Interviewer: A tryptophan sits on a strand at this site, near a loop carrying a methionine and two threonines. The target is a yippee-like protein from Basidiomycota, and the binder is a nanobody, numbered sequentially rather than by an antibody scheme.

Target: MGLKHLEYLAVPSTLTNGKVFGCRRCKTHLTTSEQIESKNFNGQHGRAYLFTNVVNICTGPAEDRPMTTGLHTVRDVMCAKCGETLGWKYDKAYEANQKYKEGKFILERAMWTDVQ

Starting binder: DVQLVESGGGLVQAGGSLRLSCAASGFTFSSYVMYWGRQAPGKGREWVSGITADGSATAYASSVKGRFTISRDNAKNTLYLQMNNLKPEDTALYYCARIYDDYGEDSDRPKMHWGQGTQVTVSS

Structure prediction before any mutation:
């Protein structure tokens, strides 16, 4: 339930190529380009990016799912304002070489856009 | 060639049990995470359970947790699914699966090598 304050993001003036990304539907701020860890993921709607941190989201229940790199526990990630499903959060990676993803967020490229 | 051959399906009364087997060949079985999936009539294929390559961890879809147990015998290249307390909604064609392909760093839409499937029918 999205009844909480929404965080406003701004990129410092010293980061001239920085961008704020928002929900494609409602433009609520989600994350910044500085948070991109990888652009080489895929989801239901195509290319997806791994972000270290995101804001203004809600998560669904934790579920175990098969992924290309093995079993993971993940949660759906939804925009806190409009409820649009945006991607998933990695809670747990069952394979040792995949644990670098734990605690990080996937946003599908089609579900967000530049807002600044 | 990757081959996955399921067996052990059949007709069972609600509340009953079945044990499925999957014989694997054509790849190094012990190096792969393995999965069971199922497809009920008129529905898409859904994930049921998975097990790590060394068998140290298992995971289940919420609809089967507590009733189904996945296991593997890497010396025999065989995957198992013990199904207890079966319900009519468990009626489906059950498939053994291995990840087929390597697209990017990860995806929630893995391509799978599927077996031919074994039919499980649970009567009420």
């Amino acid at each position: 339930m999205g009844l909480k304050h929404l965080e406003y993001l701004a990129v410092p003036s010293t980061l001239t190529n920085g961008k704020v990304f928002g929900c494609r539907r409602c433009k609520t701020h989600l994350t910044t380009s500085e948070q991109i860890e990888s652009k080489n993921f895929n989801g239901q709607h195509g290319r997806a990016y791994l972000f270290t941190n995101v804001v203004n989201i809600c998560t669904g229940p934790a579920e175990d799912r098969p992924m290309t790199t093995g079993l993971h526990t993940v949660r759906d990630v939804m925009c806190a304002k409009c409820g649009e499903t945006l991607g998933w959060k990695y809670d747990k990676a069952y394979e040792a070489n995949q644990k670098y993803k734990e605690g990080k967020f996937i946003l599908e490229r089609a579900m967000w856009t530049d807002v600044q | 060639d990757v081959q996955l051959v399921e067996s052990g399906g059949g007709l069972v009364q609600a509340g009953g049990s079945l044990r499925l087997s999957c014989a694997a060949s054509g790849f190094t079985f012990s190096s792969y995470v393995m999965y069971w999936g199922r497809q009920a009539p008129g529905k898409g294929r859904e994930w049921v359970s998975g097990i790590t390559a060394d068998g140290s961890a298992t995971a289940y879809a919420s609809s089967v947790k507590g009733r189904f147990t996945i296991s593997r015998d890497n010396a025999k290249n065989t995957l198992y699914l013990q199904m207890n307390n079966l319900k009519p909604e468990d009626t489906a064609l059950y498939y053994c699966a291995r990840i087929y392909d390597d697209y990017g760093e990860d995806s929630d839409r893995p391509k799978m090598h599927w077996g031919q499937g074994t039919q499980v029918t649970v009567s009420s």

Designer: Every structure and binding outcome here is computed, not measured. Each step edits the best binder so far, the baseline.

Interviewer: Binder Y35, in CDR1, rests against target P66 and L71. Would you expect Y35→I to help engagement?

Designer: No, it should hinder it. The model finds no reliable placement, perhaps because a shorter, branched side chain cannot replace the phenol ring.

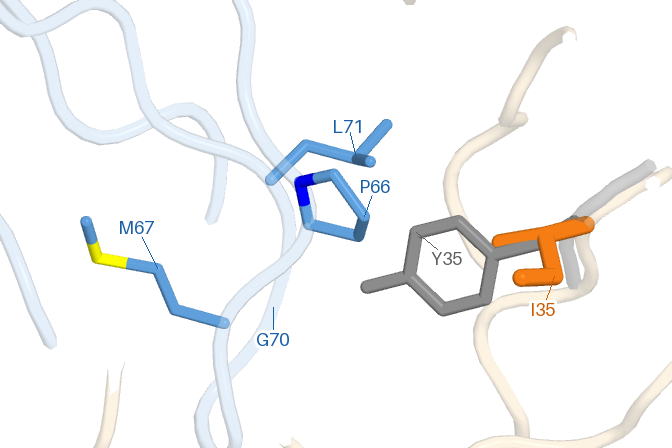
Y35→I, with the old side chain gray, the new one orange, and target P66, M67, G70 and L71 blue. Each close-up shows one of several predicted models, with close polar atoms joined by dashes; only those that persist from model to model count as bonds in the text.

Interviewer: Binder I99, in CDR3, touches target T68. Does I99→T compromise binding?

Designer: No, it's a predicted improvement, and we keep it. Threonine still touches T68 and adds a hydrogen bond to its backbone, which may outweigh binder M112 losing contact with target P66.

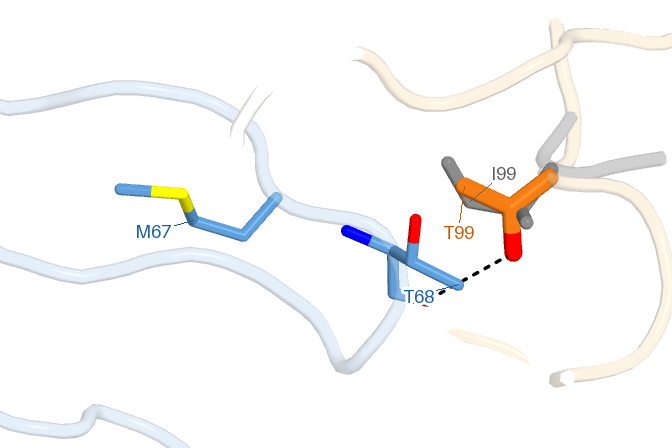
I99→T beside target M67 and T68.

Interviewer: Binder Y35 now also hydrogen-bonds to the target's L71 backbone. True or false: Y35→F weakens binding.

Designer: True, it's predicted to be weaker. Phenylalanine lies against target P66, G70 and L71 but cannot make that bond, so the hydroxyl seems useful.

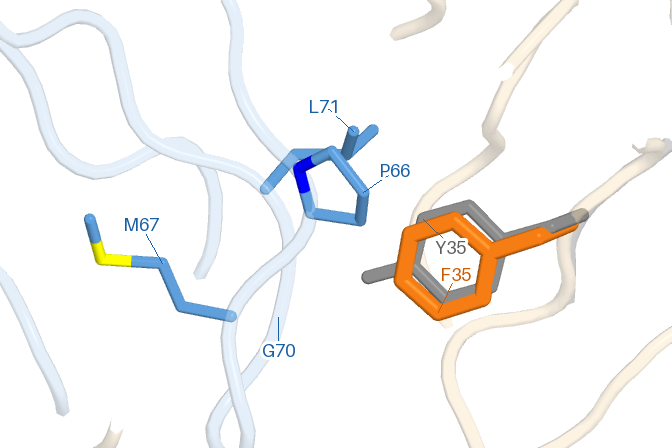
Y35→F beside target P66, G70 and L71.

Interviewer: In CDR3, D102 grazes target T68 and T69. Binder D106 touches target F41, forms a salt bridge with K101, and hydrogen-bonds to N42, T68, T69 and Y90. Do D102→Q and D106→Y together improve complementarity?

Designer: No, predicted binding worsens greatly, with no dependable pose. A bulky neutral ring probably disrupts the aspartate's polar network, though the pair doesn't separate the edits.

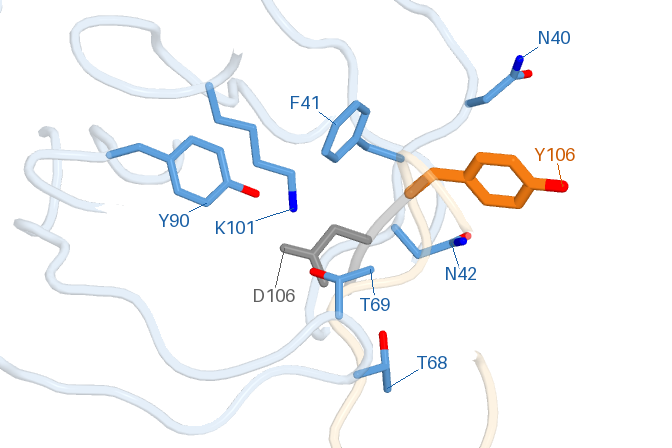
D106→Y among target F41, T69, Y90 and K101.

Interviewer: Binder D108, also in CDR3, touches target M67 and W88. Would you expect D108→W to help?

Designer: Yes, it should help, and it joins the baseline. Tryptophan keeps both contacts, reaches target G43, Q44, R65 and V74, and hydrogen-bonds through its backbone to N42 and R65. A broad ring probably suits these partly nonpolar surroundings better than a small acid.

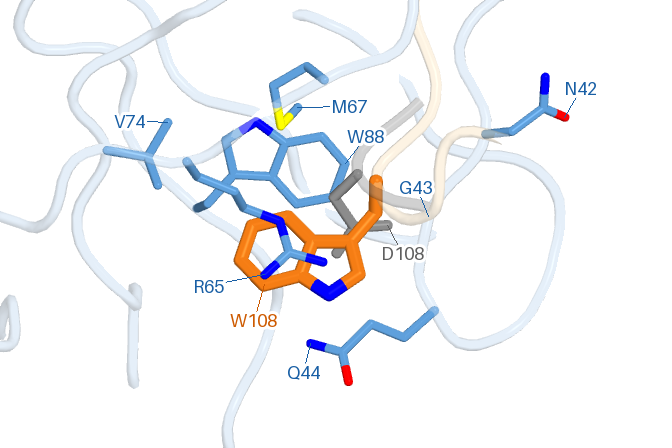
D108→W among target Q44, R65, M67, V74 and W88.

Interviewer: Binder T99 hydrogen-bonds to the target's T68 backbone. Does T99→L compromise binding?

Designer: Yes, severely, in the prediction. Leucine touches T68 but has no hydroxyl to bond with, which probably matters in this version of the loop. Binder W47 also loses contact with target L71.

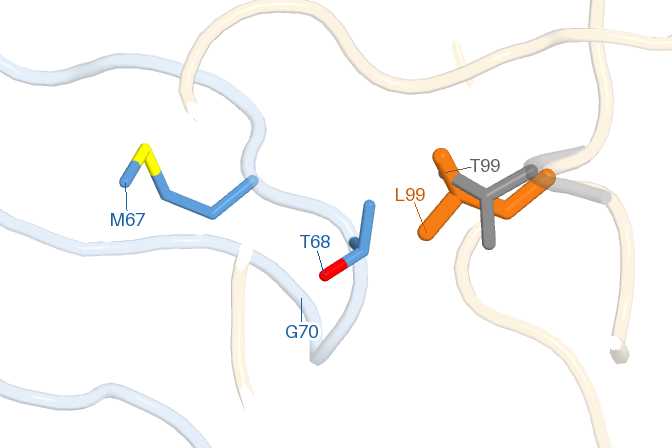
T99→L beside target M67, T68 and G70.

Interviewer: In this baseline, binder Y35 simply leans on target P66 and L71. True or false: Y35→F weakens binding here.

Designer: True, modelled binding is weaker. Phenylalanine keeps both neighbours, so the contacts don't explain the loss.

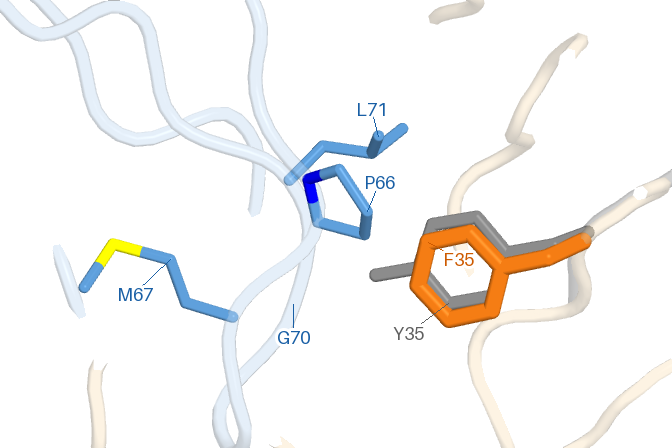
Y35→F near target P66, M67 and L71.

Interviewer: Binder D106 pairs with target K101 amid its hydrogen bonds. Does D106→T alone improve complementarity?

Designer: No, computed binding is far worse, and the placement becomes uncertain. Threonine is polar but uncharged, which suggests this position needs the carboxylate.

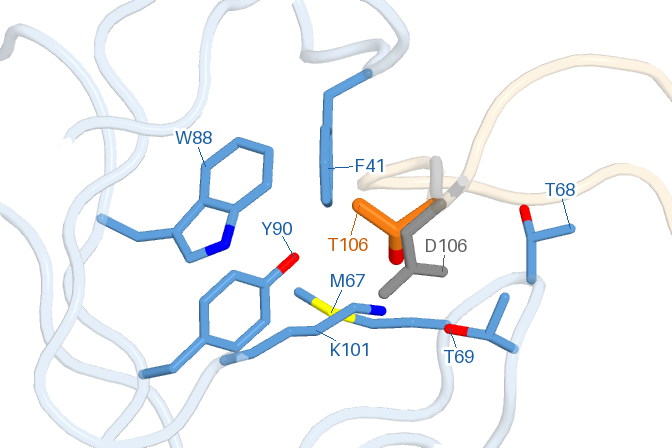
D106→T among target T68, T69, Y90 and K101.

Interviewer: Its neighbour E105 hydrogen-bonds to target S38, Y100 and the N40 backbone, and touches F41. Would you expect E105→G to help?

Designer: No, predicted engagement seems unaffected, so E105 stays. Glycine retains only the backbone bond to N40. The side-chain bonds may be worth little, perhaps because water can replace them.

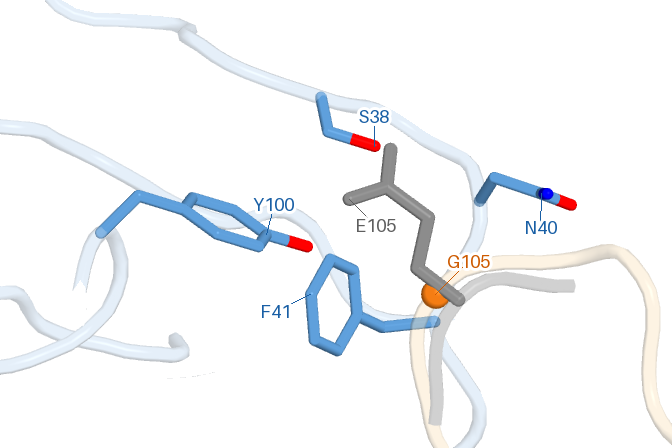
E105→G near target S38, N40, F41 and Y100.

Interviewer: Binder P110, in CDR3, sits against target M67 and T68. Does P110→A compromise binding?

Designer: Yes, the predicted loss is large. Alanine touches only M67, binder W108 loses its M67 contact, and binder S107 bonds differently to T68. Proline's rigidity probably holds the loop in shape.

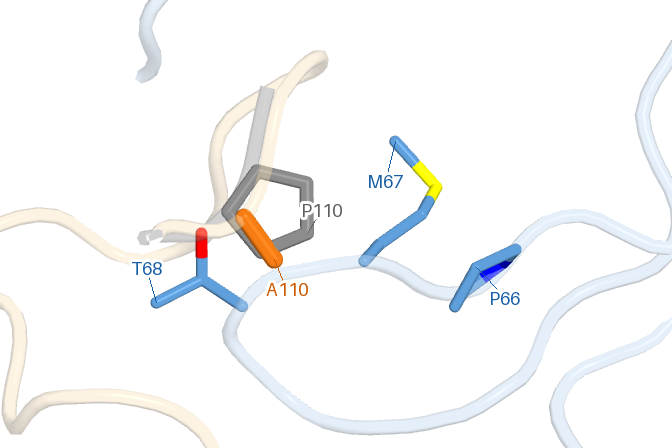
P110→A beside target P66, M67 and T68.

Interviewer: Binder T99 and S107 both bond to the target's T68 backbone, and S107 also to target N42. True or false: T99→L with S107→G weakens binding.

Designer: False, predicted binding strengthens, and both edits carry forward. Leucine only skims the target, G107 makes backbone hydrogen bonds to T68, and binder Y103 gains contact with T68 and T69. Since T99→L alone hurt this same baseline, glycine makes the difference, perhaps by letting the loop settle differently. Its effect without leucine is unknown.

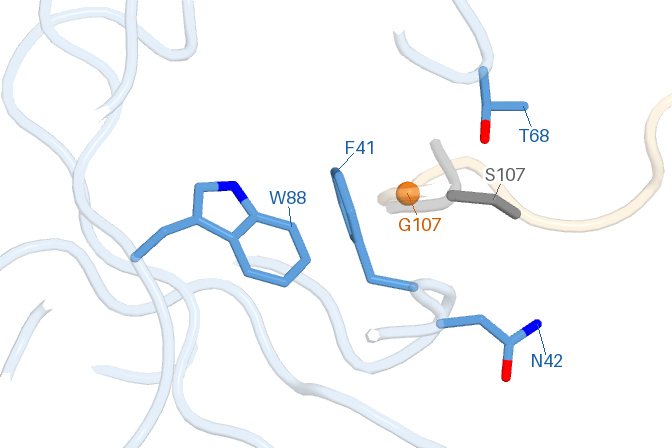
S107→G near target F41, N42, T68 and W88.

Interviewer: Binder Y35 still touches target P66 and L71. With CDR3 changed, does Y35→F improve complementarity?

Designer: No, modelled binding worsens sharply. The ring keeps its contacts, while binder Y103 loses target T68 and T69 and binder D106 gains hydrogen bonds. The hydroxyl is consistently favored, but these contacts don't show why.

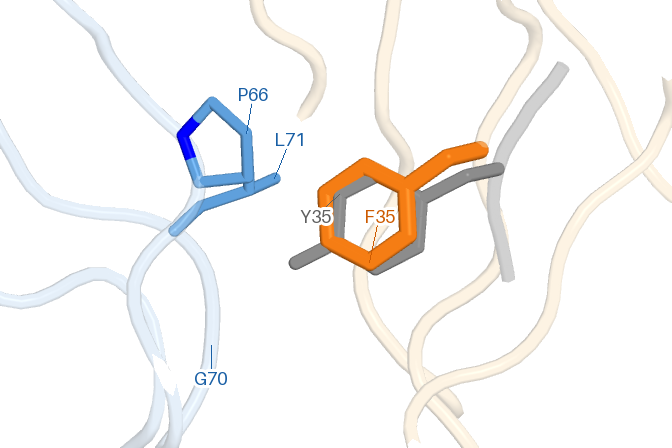
Y35→F against target P66, G70 and L71.

Interviewer: Binder E105 now touches target N40, bonds to N42 and forms a salt bridge with R47, while binder W108 covers the patch around target M67 and W88. Would you expect E105→Y with W108→T to help?

Designer: No, they should hinder engagement badly, and no trustworthy pose emerges. Losing the large ring is a plausible cause, but the charge goes too, so neither edit can be singled out.

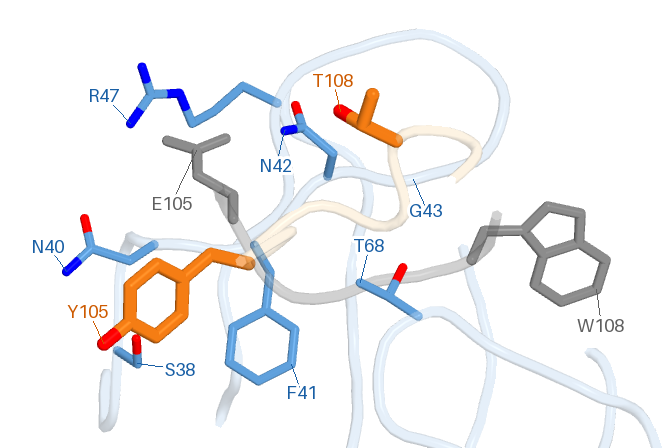
W108→T and E105→Y laid onto the earlier design's pose, near target N40, N42, G43 and R47.

Interviewer: Binder W108 also contacts target G43, Q44 and R65. Does the reversal W108→D alone compromise binding?

Designer: Yes, heavily, according to the model, which cannot place the binder with confidence. Aspartate probably leaves much of that surface uncovered.

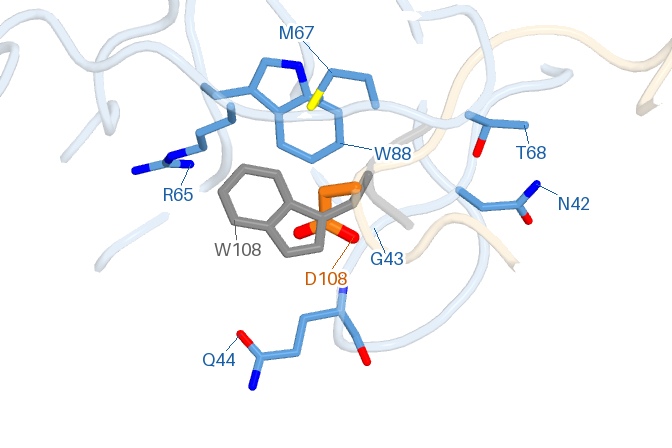
W108→D among target G43, Q44, R65, M67 and W88.

Interviewer: Binder T58, in CDR2, hardly reaches target Y94. True or false: T58→I weakens binding.

Designer: True, it's predicted to be much weaker. Isoleucine just brushes target D64, and binder A59 loses target L71. Such small contact changes don't account for so large a drop.

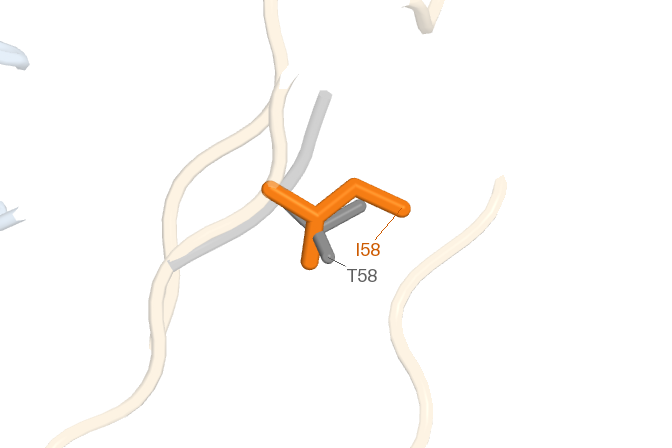
T58→I with the old binder laid onto the new pose and no target residue close enough to draw.

Interviewer: Binder A53, in CDR2, grazes target E95, and binder Y103 rests on target T68 and T69. Do A53→H and Y103→F improve complementarity?

Designer: No, expected binding falls steeply. Histidine touches and hydrogen-bonds to E95, but phenylalanine scarcely meets the target, and binder R109 loses its backbone bond to T68. Disturbing CDR3 may outweigh the new bonds, though either edit could be responsible.

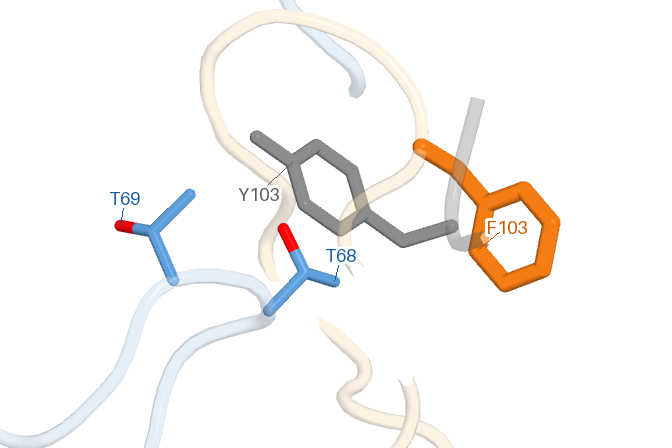
Y103→F beside target T68 and T69.

Interviewer: Binder I51, in CDR2, has only marginal contact with target L71. Would you expect I51→Y to help?

Designer: Yes, it should help, and it enters the baseline. Tyrosine is just as marginal, but binder W47 regains target L71, and the backbone of binder A53 bonds to target E95. The benefit is probably indirect, through repositioned neighbours.

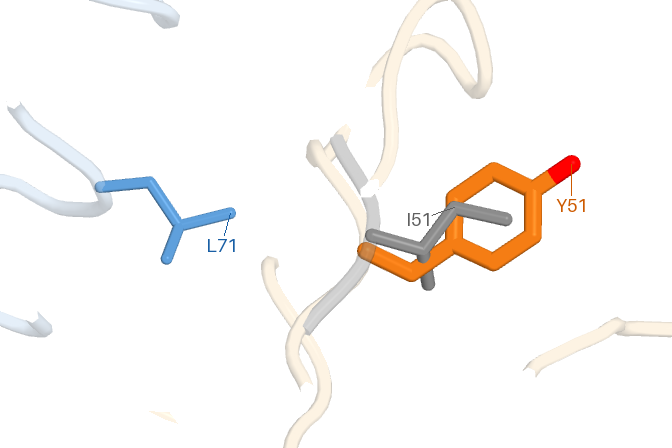
I51→Y near target L71.

Interviewer: Binder W108 still spans target G43, Q44, R65, M67 and W88. Does W108→D compromise binding on this baseline?

Designer: Yes, the computed loss is large. Aspartate keeps G43, M67 and W88 and bonds to the N42 and Q44 backbones, but loses R65 and lies near the target's E108. Reduced packing and charge repulsion probably both contribute.

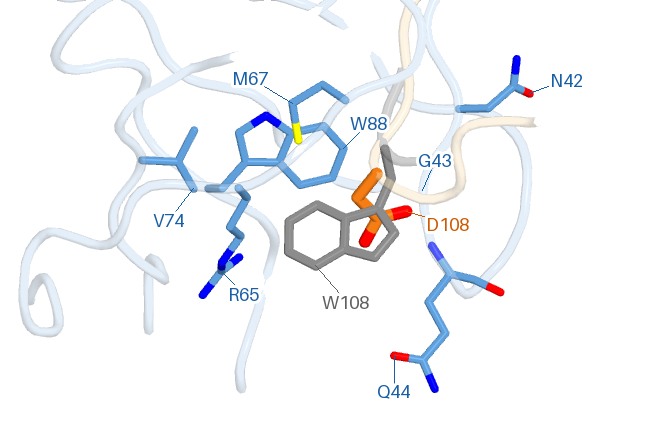
W108→D among target N42, Q44, R65, M67 and W88.

Interviewer: Which design comes out best?

Designer: The one carrying I51→Y, I99→L, S107→G and D108→W. It is predicted to bind far better than the start, with a confidently modelled interface.

Final binder: DVQLVESGGGLVQAGGSLRLSCAASGFTFSSYVMYWGRQAPGKGREWVSGYTADGSATAYASSVKGRFTISRDNAKNTLYLQMNNLKPEDTALYYCARLYDDYGEDGWRPKMHWGQGTQVTVSS

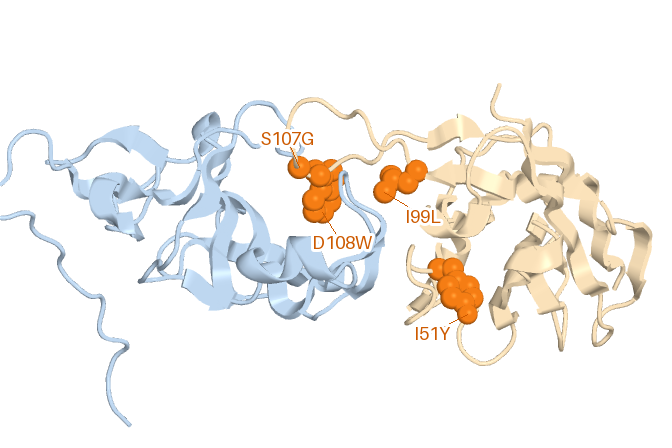
The final complex, with the target pale blue, the binder pale orange and side chains that differ from the start as orange spheres.

Interviewer: What does this target want from a binder?

Designer: The predictions favor a CDR3 with two anchors: aspartate at 106, facing target K101 and T69, and tryptophan at 108, covering target R65, M67 and W88. They favor proline at 110, and glycine at 107 when leucine occupies 99. With serine at 107, threonine does best of those tried at 99. The side chain at 105 seemed dispensable where it was edited alone.

Outside CDR3, they favor tyrosine at 35 against target P66 and L71, plus tyrosine at 51 and threonine at 58, though those two hardly touch the target. They argue against removing the hydroxyl at 35, neutralizing 106, putting an acid at 108, or assuming that a residue with little direct contact is free to change.